# Reading an Interface Swap by Swap: A Minibinder Against a DUF2118 Protein

The target is a DUF2118 domain-containing protein from Thermoprotei, a group of archaea. The sequence used here may be only one domain of it.

Target sequence: MVLRMSETNPYNYPQIYVEEDKDKIDPGSKVIFEKNDRTFCLVKYDREEVFKGNVVKRLFASKPYETAYEEIVDLEKAEITKSFIVYAPKRKTYILVEKGSNVQLLDIVGLKIFLAIEEGDRVKEGDIIGYQVTGKFEVRNIISNGEGVVAYIGTVFEEIQHYIVVLVGEENVREINVTEC

The site has two characters. One part is made of strands, with greasy and aromatic residues such as F114, Y131, V133, F137 and V139 on offer. The other is made of loops: the stretch from P10 to P14 includes two aromatic residues, Y11 and Y13, with the polar N12 between them. Charged residues lie around it, with E66 and E118 negative and K90 and K136 positive.

The binder is a minibinder of 67 residues, built as two helices joined by a loop.

Starting binder sequence: DLEEDLRILLEIKQQMQKRFRRRMASGQMSPEREEHYMKQFASGFESIEEIIRRLLERRREEDREEQ

The two are predicted to dock like this:
Amino acid sequence: MVLRMSETNPYNYPQIYVEEDKDKIDPGSKVIFEKNDRTFCLVKYDREEVFKGNVVKRLFASKPYETAYEEIVDLEKAEITKSFIVYAPKRKTYILVEKGSNVQLLDIVGLKIFLAIEEGDRVKEGDIIGYQVTGKFEVRNIISNGEGVVAYIGTVFEEIQHYIVVLVGEENVREINVTEC
Amino acid sequence: DLEEDLRILLEIKQQMQKRFRRRMASGQMSPEREEHYMKQFASGFESIEEIIRRLLERRREEDREEQ
């Protein structure tokens, strides 16, 4: 029998779950809920089942990864506006970032950009975070202006490549365990 | 240096292919997003292969000149 899960594997791709009201989450969608004992459960959303027998502190709704910056980041203030959880496929870990965390944003715009960072990577100012190939067929380094842990890499839907990288200070990074319940 | 540039570009090419396969297999993108991503990948991949091709030619020429 061929393993059908190998045709799509969501754990090869970063995932984001954004804090949301119980009434705004589509039934059957993926959610992570936080219990009163600080444990986190990943389920398909069934409102009655989630709240039956559980003290639910918060719900984090699955969102389209590339555009989640529109909900979670105030780009002008460099602030996190909603708490969120990112699954980092490289490290195979979940990272929780709280609303109100101050962050550093890397705004990377251009043509022929190849990022060398992934979610969960630690970055120092001056690190090479990617490469750009010029019209003269030269490789230029893209250098980080900030430092922290890469919590999220957003993609602005434009004709040119445009990445928004959220760096969170190590003191604000929480690696959490998420279990399927 | 030519050898270092080749090393970096081959690494970029490998990572581009790996990332492309993962994302296309993830089931996490809308059809519009998939089409956009495929176009960006094709353009970037063609560029990387052309640059690698040119650097390999330069290396071959340098090897001749050292004789």
């Amino acid at each position: 029998m061929v393993l059908r899960m190998s045709e799509t594997n969501p754990y090869n791709y970063p995932q984001i779950y954004v804090e949301e009201d119980k009434d705004k989450i589509d039934p059957g969608s993926k959610v992570i809920f936080e219990k009163n004992d600080r444990t986190f459960c990943l389920v398909k959303y069934d409102r009655e089942e989630v709240f039956k027998g559980n003290v639910v502190k918060r719900l984090f709704a699955s969102k389209p990864y590339e555009t989640a910056y529109e909900e979670i980041v105030d780009l002008e203030k460099a602030e996190i506006t909603k708490s969120f959880i990112v699954y980092a496929p490289k490290r195979k870990t979940y990272i929780l970032v709280e609303k109100g965390s101050n962050v550093q944003l890397l705004d990377i715009v251009g043509l022929k950009i190849f990022l060398a960072i992934e979610e969960g990577d630690r970055v120092k100012e001056g690190d090479i975070i990617g490469y750009q190939v010029t019209g003269k067929f030269e490789v230029r380094n893209i250098i980080s202006n900030g430092e922290g842990v890469v919590a999220y890499i957003g993609t602005v839907f434009e004709e040119i490549q445009h990445y928004i990288v959220v760096l969170v200070g190590e003191e604000n990074v929480r690696e959490i365990n998420v279990t399927e319940c | 240096d030519l050898e270092e540039d080749l090393r970096i570009l081959l690494e970029i090419k490998q990572q581009m292919q790996k990332r492309f396969r993962r994302r296309m297999a993830s089931g996490q993108m809308s059809p519009e997003r998939e089409e956009h991503y495929m176009k960006q990948f094709a353009s970037g991949f063609e560029s990387i292969e052309e640059i690698i091709r040119r650097l390999l030619e330069r290396r071959r020429e340098e090897d001749r000149e050292e004789q």

Every structure and every verdict below comes from computation, and no experiment stands behind any of them. A swap is written as old residue, position, new residue. Each variant is compared with the current lead, the best design so far, and replaces it only if it is predicted to be better.

## The loop between the helices

Is the Q28G variant worse at binding than the starting design? No, it is predicted to be far better, and it becomes the current lead. Position 28 sits in the loop that joins the two helices. With Q28, the modelling gives no trustworthy placement of the binder on the target, so there are no old contacts to compare. With G28, a placement appears, though the glycine itself only grazes the target's Y13. A strong new contact at this position therefore doesn't explain the gain. A likely reason is flexibility: glycine has no side chain and lets a loop turn more freely.

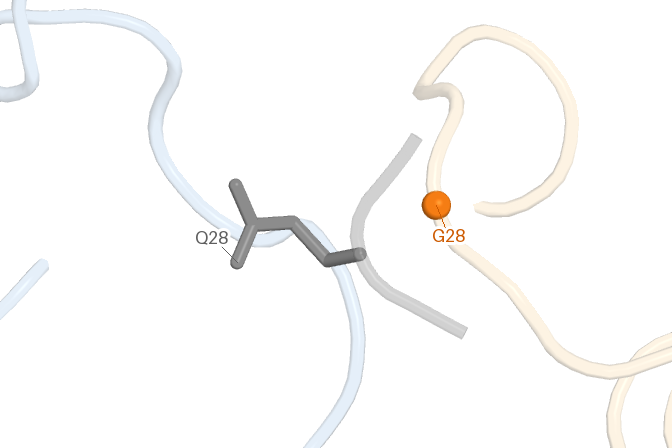
Close-up of Q28G, with the old side chain in gray and the new residue in orange, the old binder laid onto the new pose; no target residue is close enough to be drawn. The close-ups each come from a single predicted structure, whose polar contacts are dashed; some don't hold up in repeat predictions, and the text doesn't count them.

## Helix 1 and helix 2 against the strands and Y13

Is I8L+Y37H likely to be harmful to binding? Yes, the prediction is far worse, so the current lead stays. In the lead, I8 on helix 1 nestles against the target's Y131 and V139, while Y37 on helix 2 rests on the target's Y13. With both swaps in place, the model no longer finds a dependable pose, so the new side chains can't be assigned contacts. Leucine is about as greasy as isoleucine but differently shaped, whereas histidine is smaller and more polar than tyrosine. Either change might upset the fit, but the pair was tried together and the blame can't be divided.

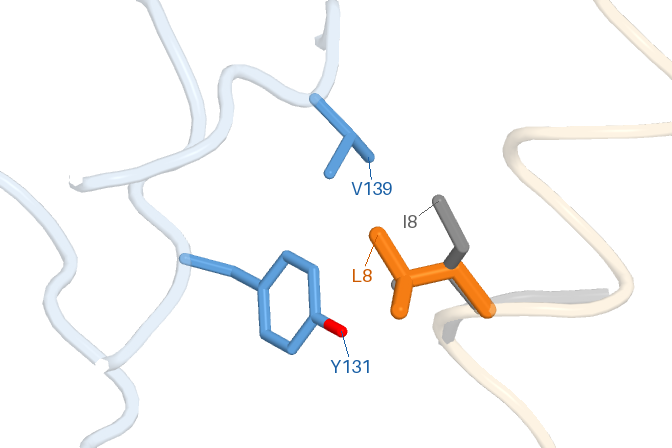
Close-up of I8L from the I8L+Y37H variant, laid onto the earlier design's pose, with target residues Y131 and V139.

Does D5A+R58V raise predicted binding? It doesn't; it lowers it by a large margin, and the lead is unchanged. D5, near the start of helix 1, uses its side chain to hydrogen-bond to the backbone of the target's V139 and also lies against that residue. R58, toward the far end of helix 2, has a side-chain hydrogen bond to the backbone of K136. The variant has no reliable pose. Alanine and valine can't form side-chain hydrogen bonds, so losing both anchors probably matters, though this variant doesn't show which loss costs more.

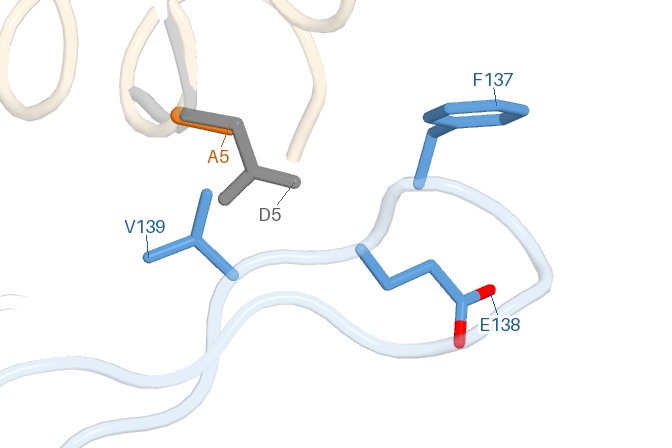
Close-up of D5A from the D5A+R58V variant, laid onto the earlier design's pose, with target residues F137, E138 and V139.

## Helix 2 beside F137

Is the R54E variant worse at binding than the current lead? No, it is predicted to be better, and it is carried forward as the new lead. Position 54 is on helix 2, and both the old arginine and the new glutamate lie against the target's F137. What changes is nearby: the binder's R58 now packs against F137 too. Charge may help explain the gain, since the target's neighboring K136 is positive and a negative side chain should suit those surroundings better than another positive one. No direct contact between E54 and K136 is seen, so this remains a guess.

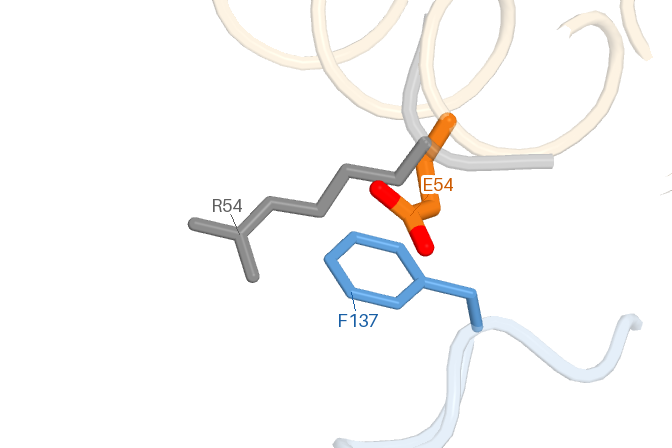
Close-up of R54E, with target residue F137.

## Helix 2 against Y13

Is Y37F likely to be harmful to binding? Yes, the variant is expected to bind worse, and the lead stays. The swap removes only tyrosine's hydroxyl group. Both Y37 and F37 pack against the target's Y13, and the binder's R33 even gains a side-chain hydrogen bond to the backbone of P14. The loss of a polar group is the obvious candidate, but the contacts show no partner for that hydroxyl and so don't explain the result.

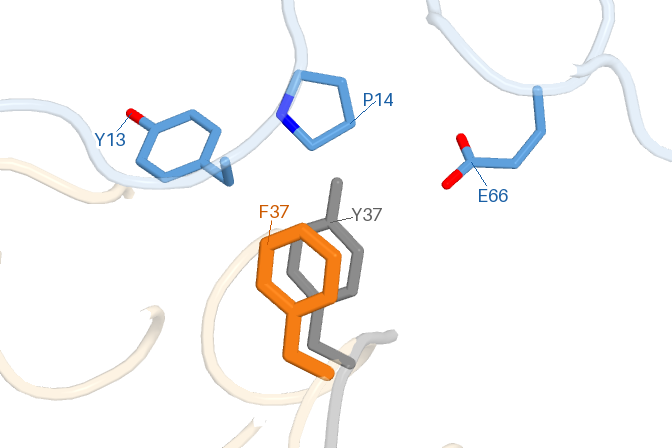
Close-up of Y37F, with target residues Y13, P14 and E66.

## The end of helix 1 and the start of the loop

Does R22N+S26G raise predicted binding? It doesn't; the prediction drops sharply and the lead is kept. R22, near the end of helix 1, packs against the target's N12 and forms a salt bridge with E118. S26, in the loop, rests on Y11 and makes a side-chain hydrogen bond to the backbone of N12. After the double swap, no convincing pose remains. Asparagine is uncharged and can't replace the salt bridge, and glycine has no side chain to hydrogen-bond with. Either loss could contribute, and the pair leaves their shares unknown.

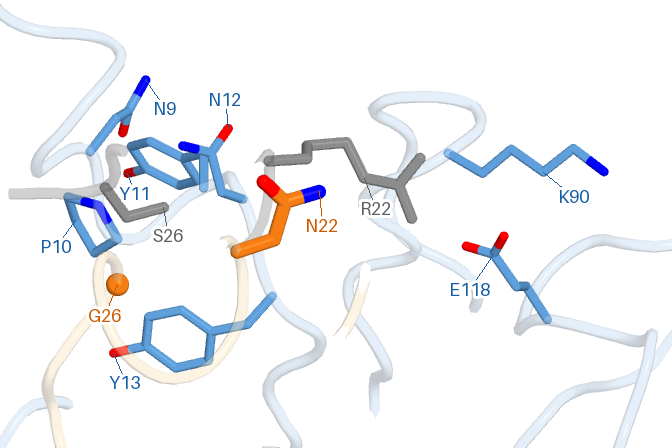
Close-up of S26G and R22N, with target residues N9, P10, Y11, N12, Y13, K90 and E118.

## The two helices around E66 and V139

Is the R33E variant worse at binding than the current lead? Yes, it is predicted to be far worse, and the lead stays. R33 on helix 2 forms a salt bridge with the target's E66. E33 merely brushes P64, and the whole binder settles differently. I8 leaves V139, R22 loses its salt bridge with E118, and M29 comes away from Y13. In partial exchange, R19 packs on Y13 and pairs with E119, and A25 touches T8 of the target. The probable cause is charge: a glutamate placed near E66 sets negative against negative.

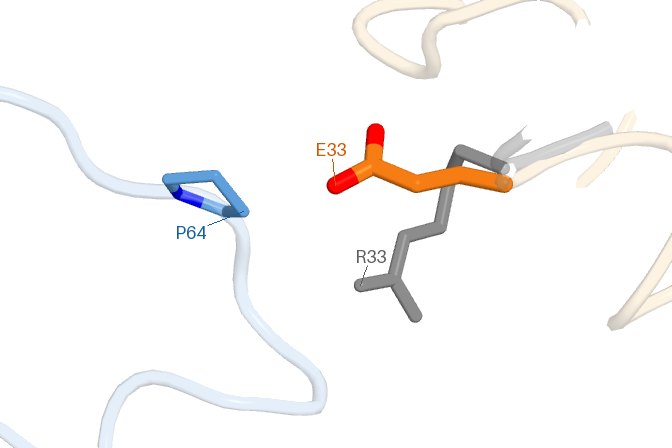
Close-up of R33E, the old binder laid onto the new pose, with target residue P64.

Is D5E likely to be harmful to binding? Yes, markedly so by prediction, and the lead is unchanged. The charge is the same, but glutamate is longer than aspartate. D5's hydrogen bond to the V139 backbone disappears, and E5 has only a marginal touch on that residue. Contacts elsewhere go as well: I8 with V139, H36 with E66, and Y37 with Y13. The extra length probably doesn't fit where the shorter acid does.

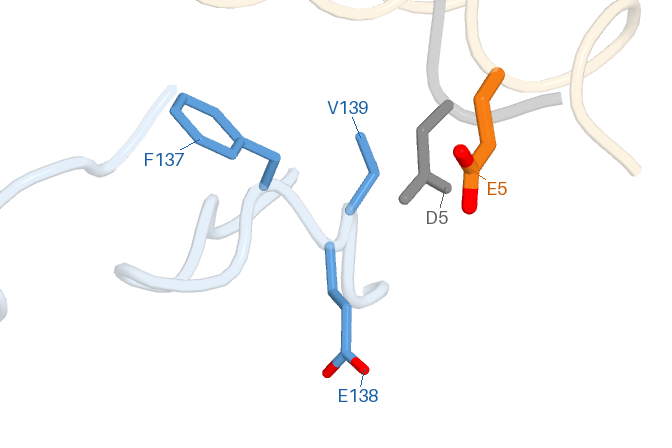
Close-up of D5E, with target residues F137, E138 and V139.

## The far end of helix 2, and the edge of helix 1

Does R58A raise predicted binding? It doesn't; it lowers it, and the lead stays. In the lead, R58 hydrogen-bonds through its side chain to the K136 backbone and packs on F137. A58 keeps no lasting contact with the target, and the salt bridge between the binder's R33 and E66 is lost too. Alanine, small and without a polar group, probably can't do the arginine's work.

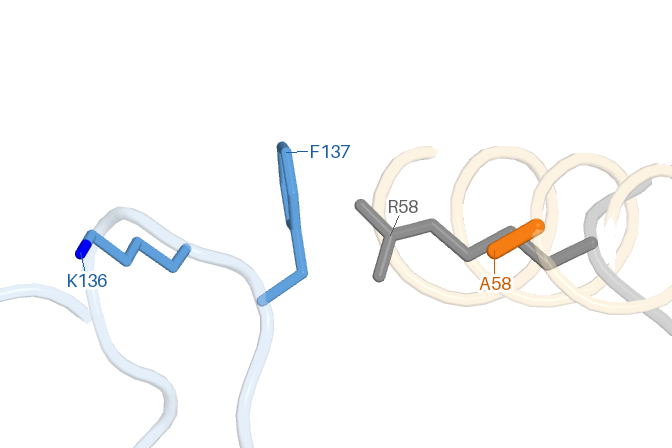
Close-up of R58A, with target residues K136 and F137.

Is the E3S variant worse at binding than the current lead? No, the two are predicted to be comparable, and the lead is kept. Position 3 is near the start of helix 1, and neither the glutamate nor the serine has a lasting contact with the target. A position that stays clear of the interface has little direct say in binding, which probably accounts for the flat result.

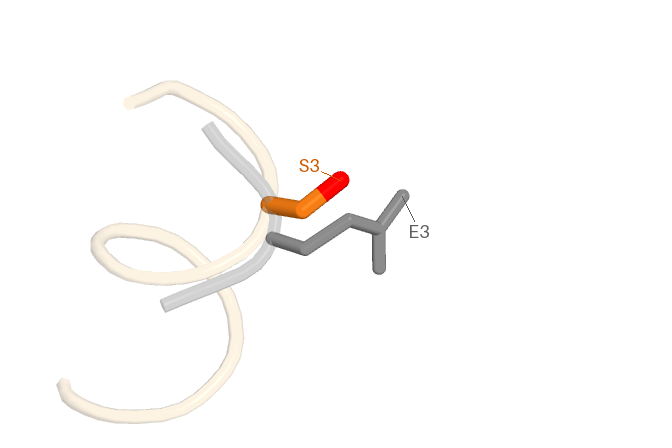
Close-up of E3S; no target residue is close enough to be drawn.

Is L55F likely to be harmful to binding? Yes, the expected loss is large, and the lead stays. L55 on helix 2 scarcely meets F137, while F55 packs on both F137 and V139. Yet the neighbors pay for it. D5 loses its hydrogen bond to the V139 backbone, and R58 trades its bond to the K136 backbone for one to F137's backbone while giving up its packing on F137. The bulkier ring likely crowds out an arrangement that was already working.

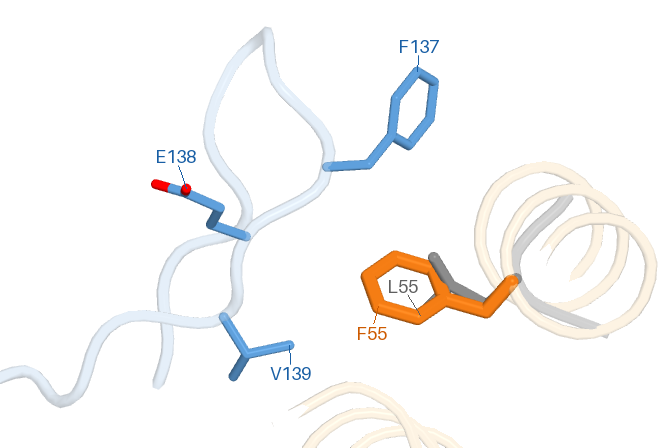
Close-up of L55F, with target residues F137, E138 and V139.

## The region around N12 and Y13

Does R22Q raise predicted binding? It doesn't; binding is flat, and the lead is kept. The swap gives up the salt bridge with E118 and the packing on N12. In the new model, Q22 hydrogen-bonds to N12 through its own backbone, and R33 gains a side-chain hydrogen bond to the P14 backbone. These gains may offset the lost charge pairing. That pairing, then, doesn't look indispensable.

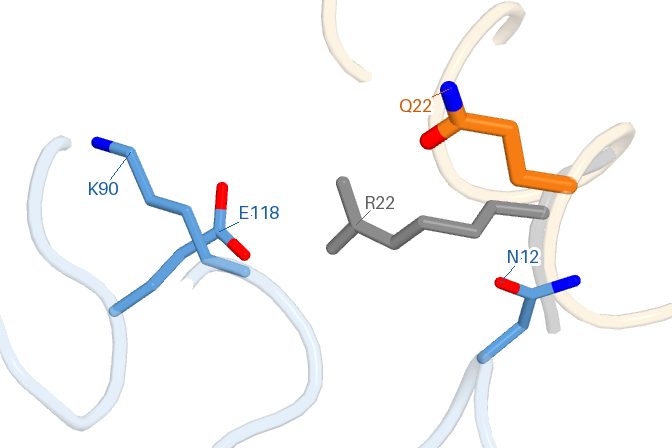
Close-up of R22Q, with target residues N12, K90 and E118.

Is the I8T+A25S variant worse at binding than the current lead? No, it is predicted to be better, and it becomes the new lead. T8 still packs on Y131 and V139, as I8 did. At the end of helix 1, A25 had no steady contact, whereas S25 hydrogen-bonds to the target's N12. Nearby, R23 gains a side-chain hydrogen bond to the N12 backbone and S26 gains one to the P10 backbone, while R33 loses its salt bridge with E66. Serine's polar group suits the polar N12, which may be part of the gain, but the two swaps arrived together and neither can claim it alone.

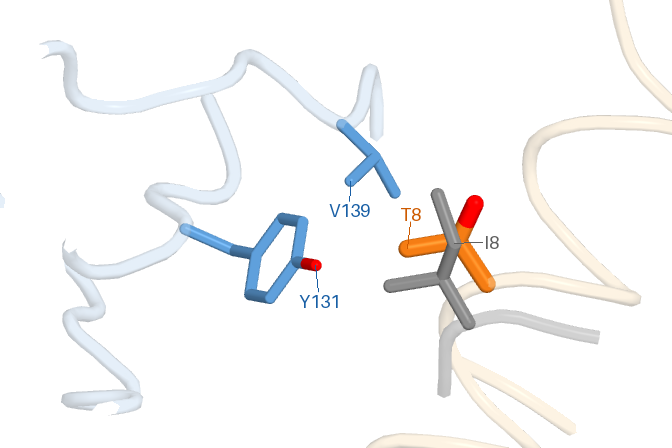
Close-up of I8T from the I8T+A25S variant, with target residues Y131 and V139.

Is M29G likely to be harmful to binding? Yes, it is predicted to bind worse, and the lead stays. M29, in the loop, packs on Y13; G29 only skims Y11 and Y13. R23 also loses its hydrogen bond to the N12 backbone. R33 recovers its salt bridge with E66, but that doesn't rescue the variant. The likely reason is the missing greasy side chain beside an aromatic ring.

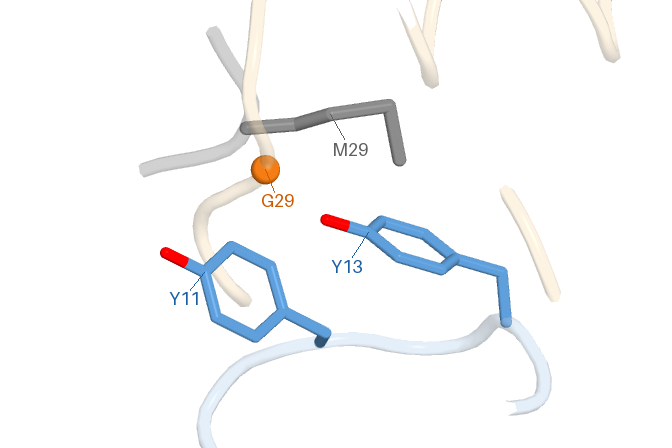
Close-up of M29G, with target residues Y11 and Y13.

Does Y37F raise predicted binding now that the lead has changed? It doesn't; it lowers it, this time by a large margin, and the lead stands. F37 still packs on Y13, R33 gains a hydrogen bond to the P14 backbone, and H36 now meets F157. But R23 loses both its packing on Y13 and its hydrogen bond to the N12 backbone, and S26 loses its bond to the P10 backbone. Removing the hydroxyl again seems costly, though its own role remains unseen in the contacts.

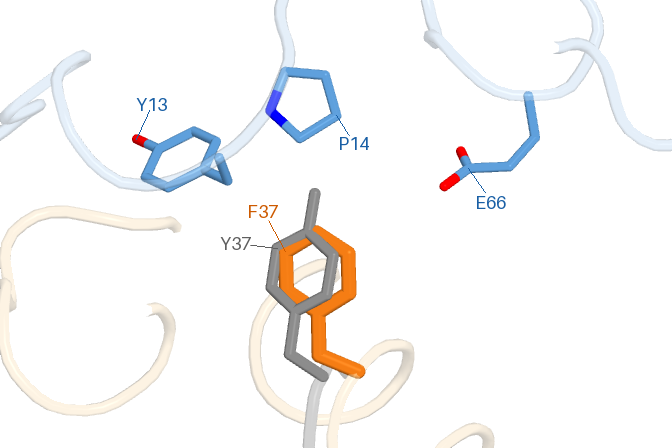
Close-up of Y37F in the newer lead, with target residues Y13, P14 and E66.

## The whole interface

The best design overall is the lead carrying Q28G, R54E and I8T+A25S, predicted to be far better than the starting binder.

Final binder sequence: DLEEDLRTLLEIKQQMQKRFRRRMSSGGMSPEREEHYMKQFASGFESIEEIIRELLERRREEDREEQ

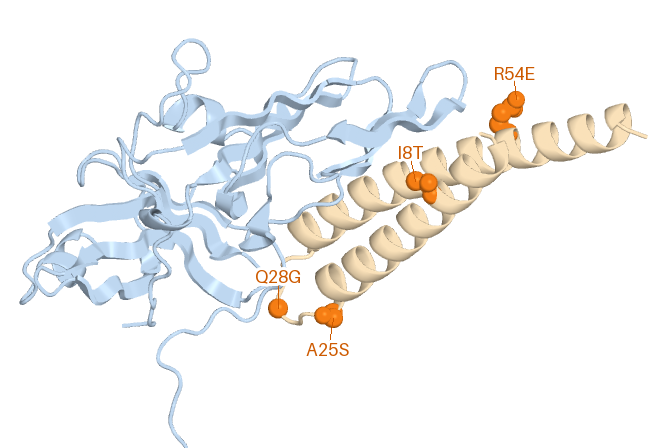
The whole final complex, with the target in pale blue, the binder in pale orange, and the side chains that differ from the start as orange spheres.

## What this target wants from a binder

Against the strands, the predictions favor a snug, mostly greasy face. L9, I12 and M16 on helix 1 and I48 and I51 on helix 2 supply it in the final model, although none of these was tested by a swap. Position 8 accepts threonine as well as isoleucine in contact with Y131 and V139. Position 55 is better left as leucine than enlarged to phenylalanine.

At the edges of that face, the predictions favor precise polar anchors. Position 5 wants aspartate, since the longer glutamate fares far worse. Position 58 wants arginine, which reaches the K136 backbone and F137. Glutamate is preferred to arginine at position 54.

Around the P10 to P14 loop, small polar groups and aromatic contact go together. S25 and S26 both hydrogen-bond there in the final model, but their separate worth is unproven. Position 37 wants tyrosine, hydroxyl included, and position 29 wants methionine's bulk over glycine. Glycine does suit position 28, so the same residue is favored at one point in the loop and disfavored at the next.

Charge needs care. A negative residue at position 33, near E66, is best avoided, yet the R33 salt bridge comes and goes without tracking predicted binding. R22 can become glutamine at no predicted cost. The broader lesson is to judge a swap by what it does to its neighbors as well as by the contact it adds.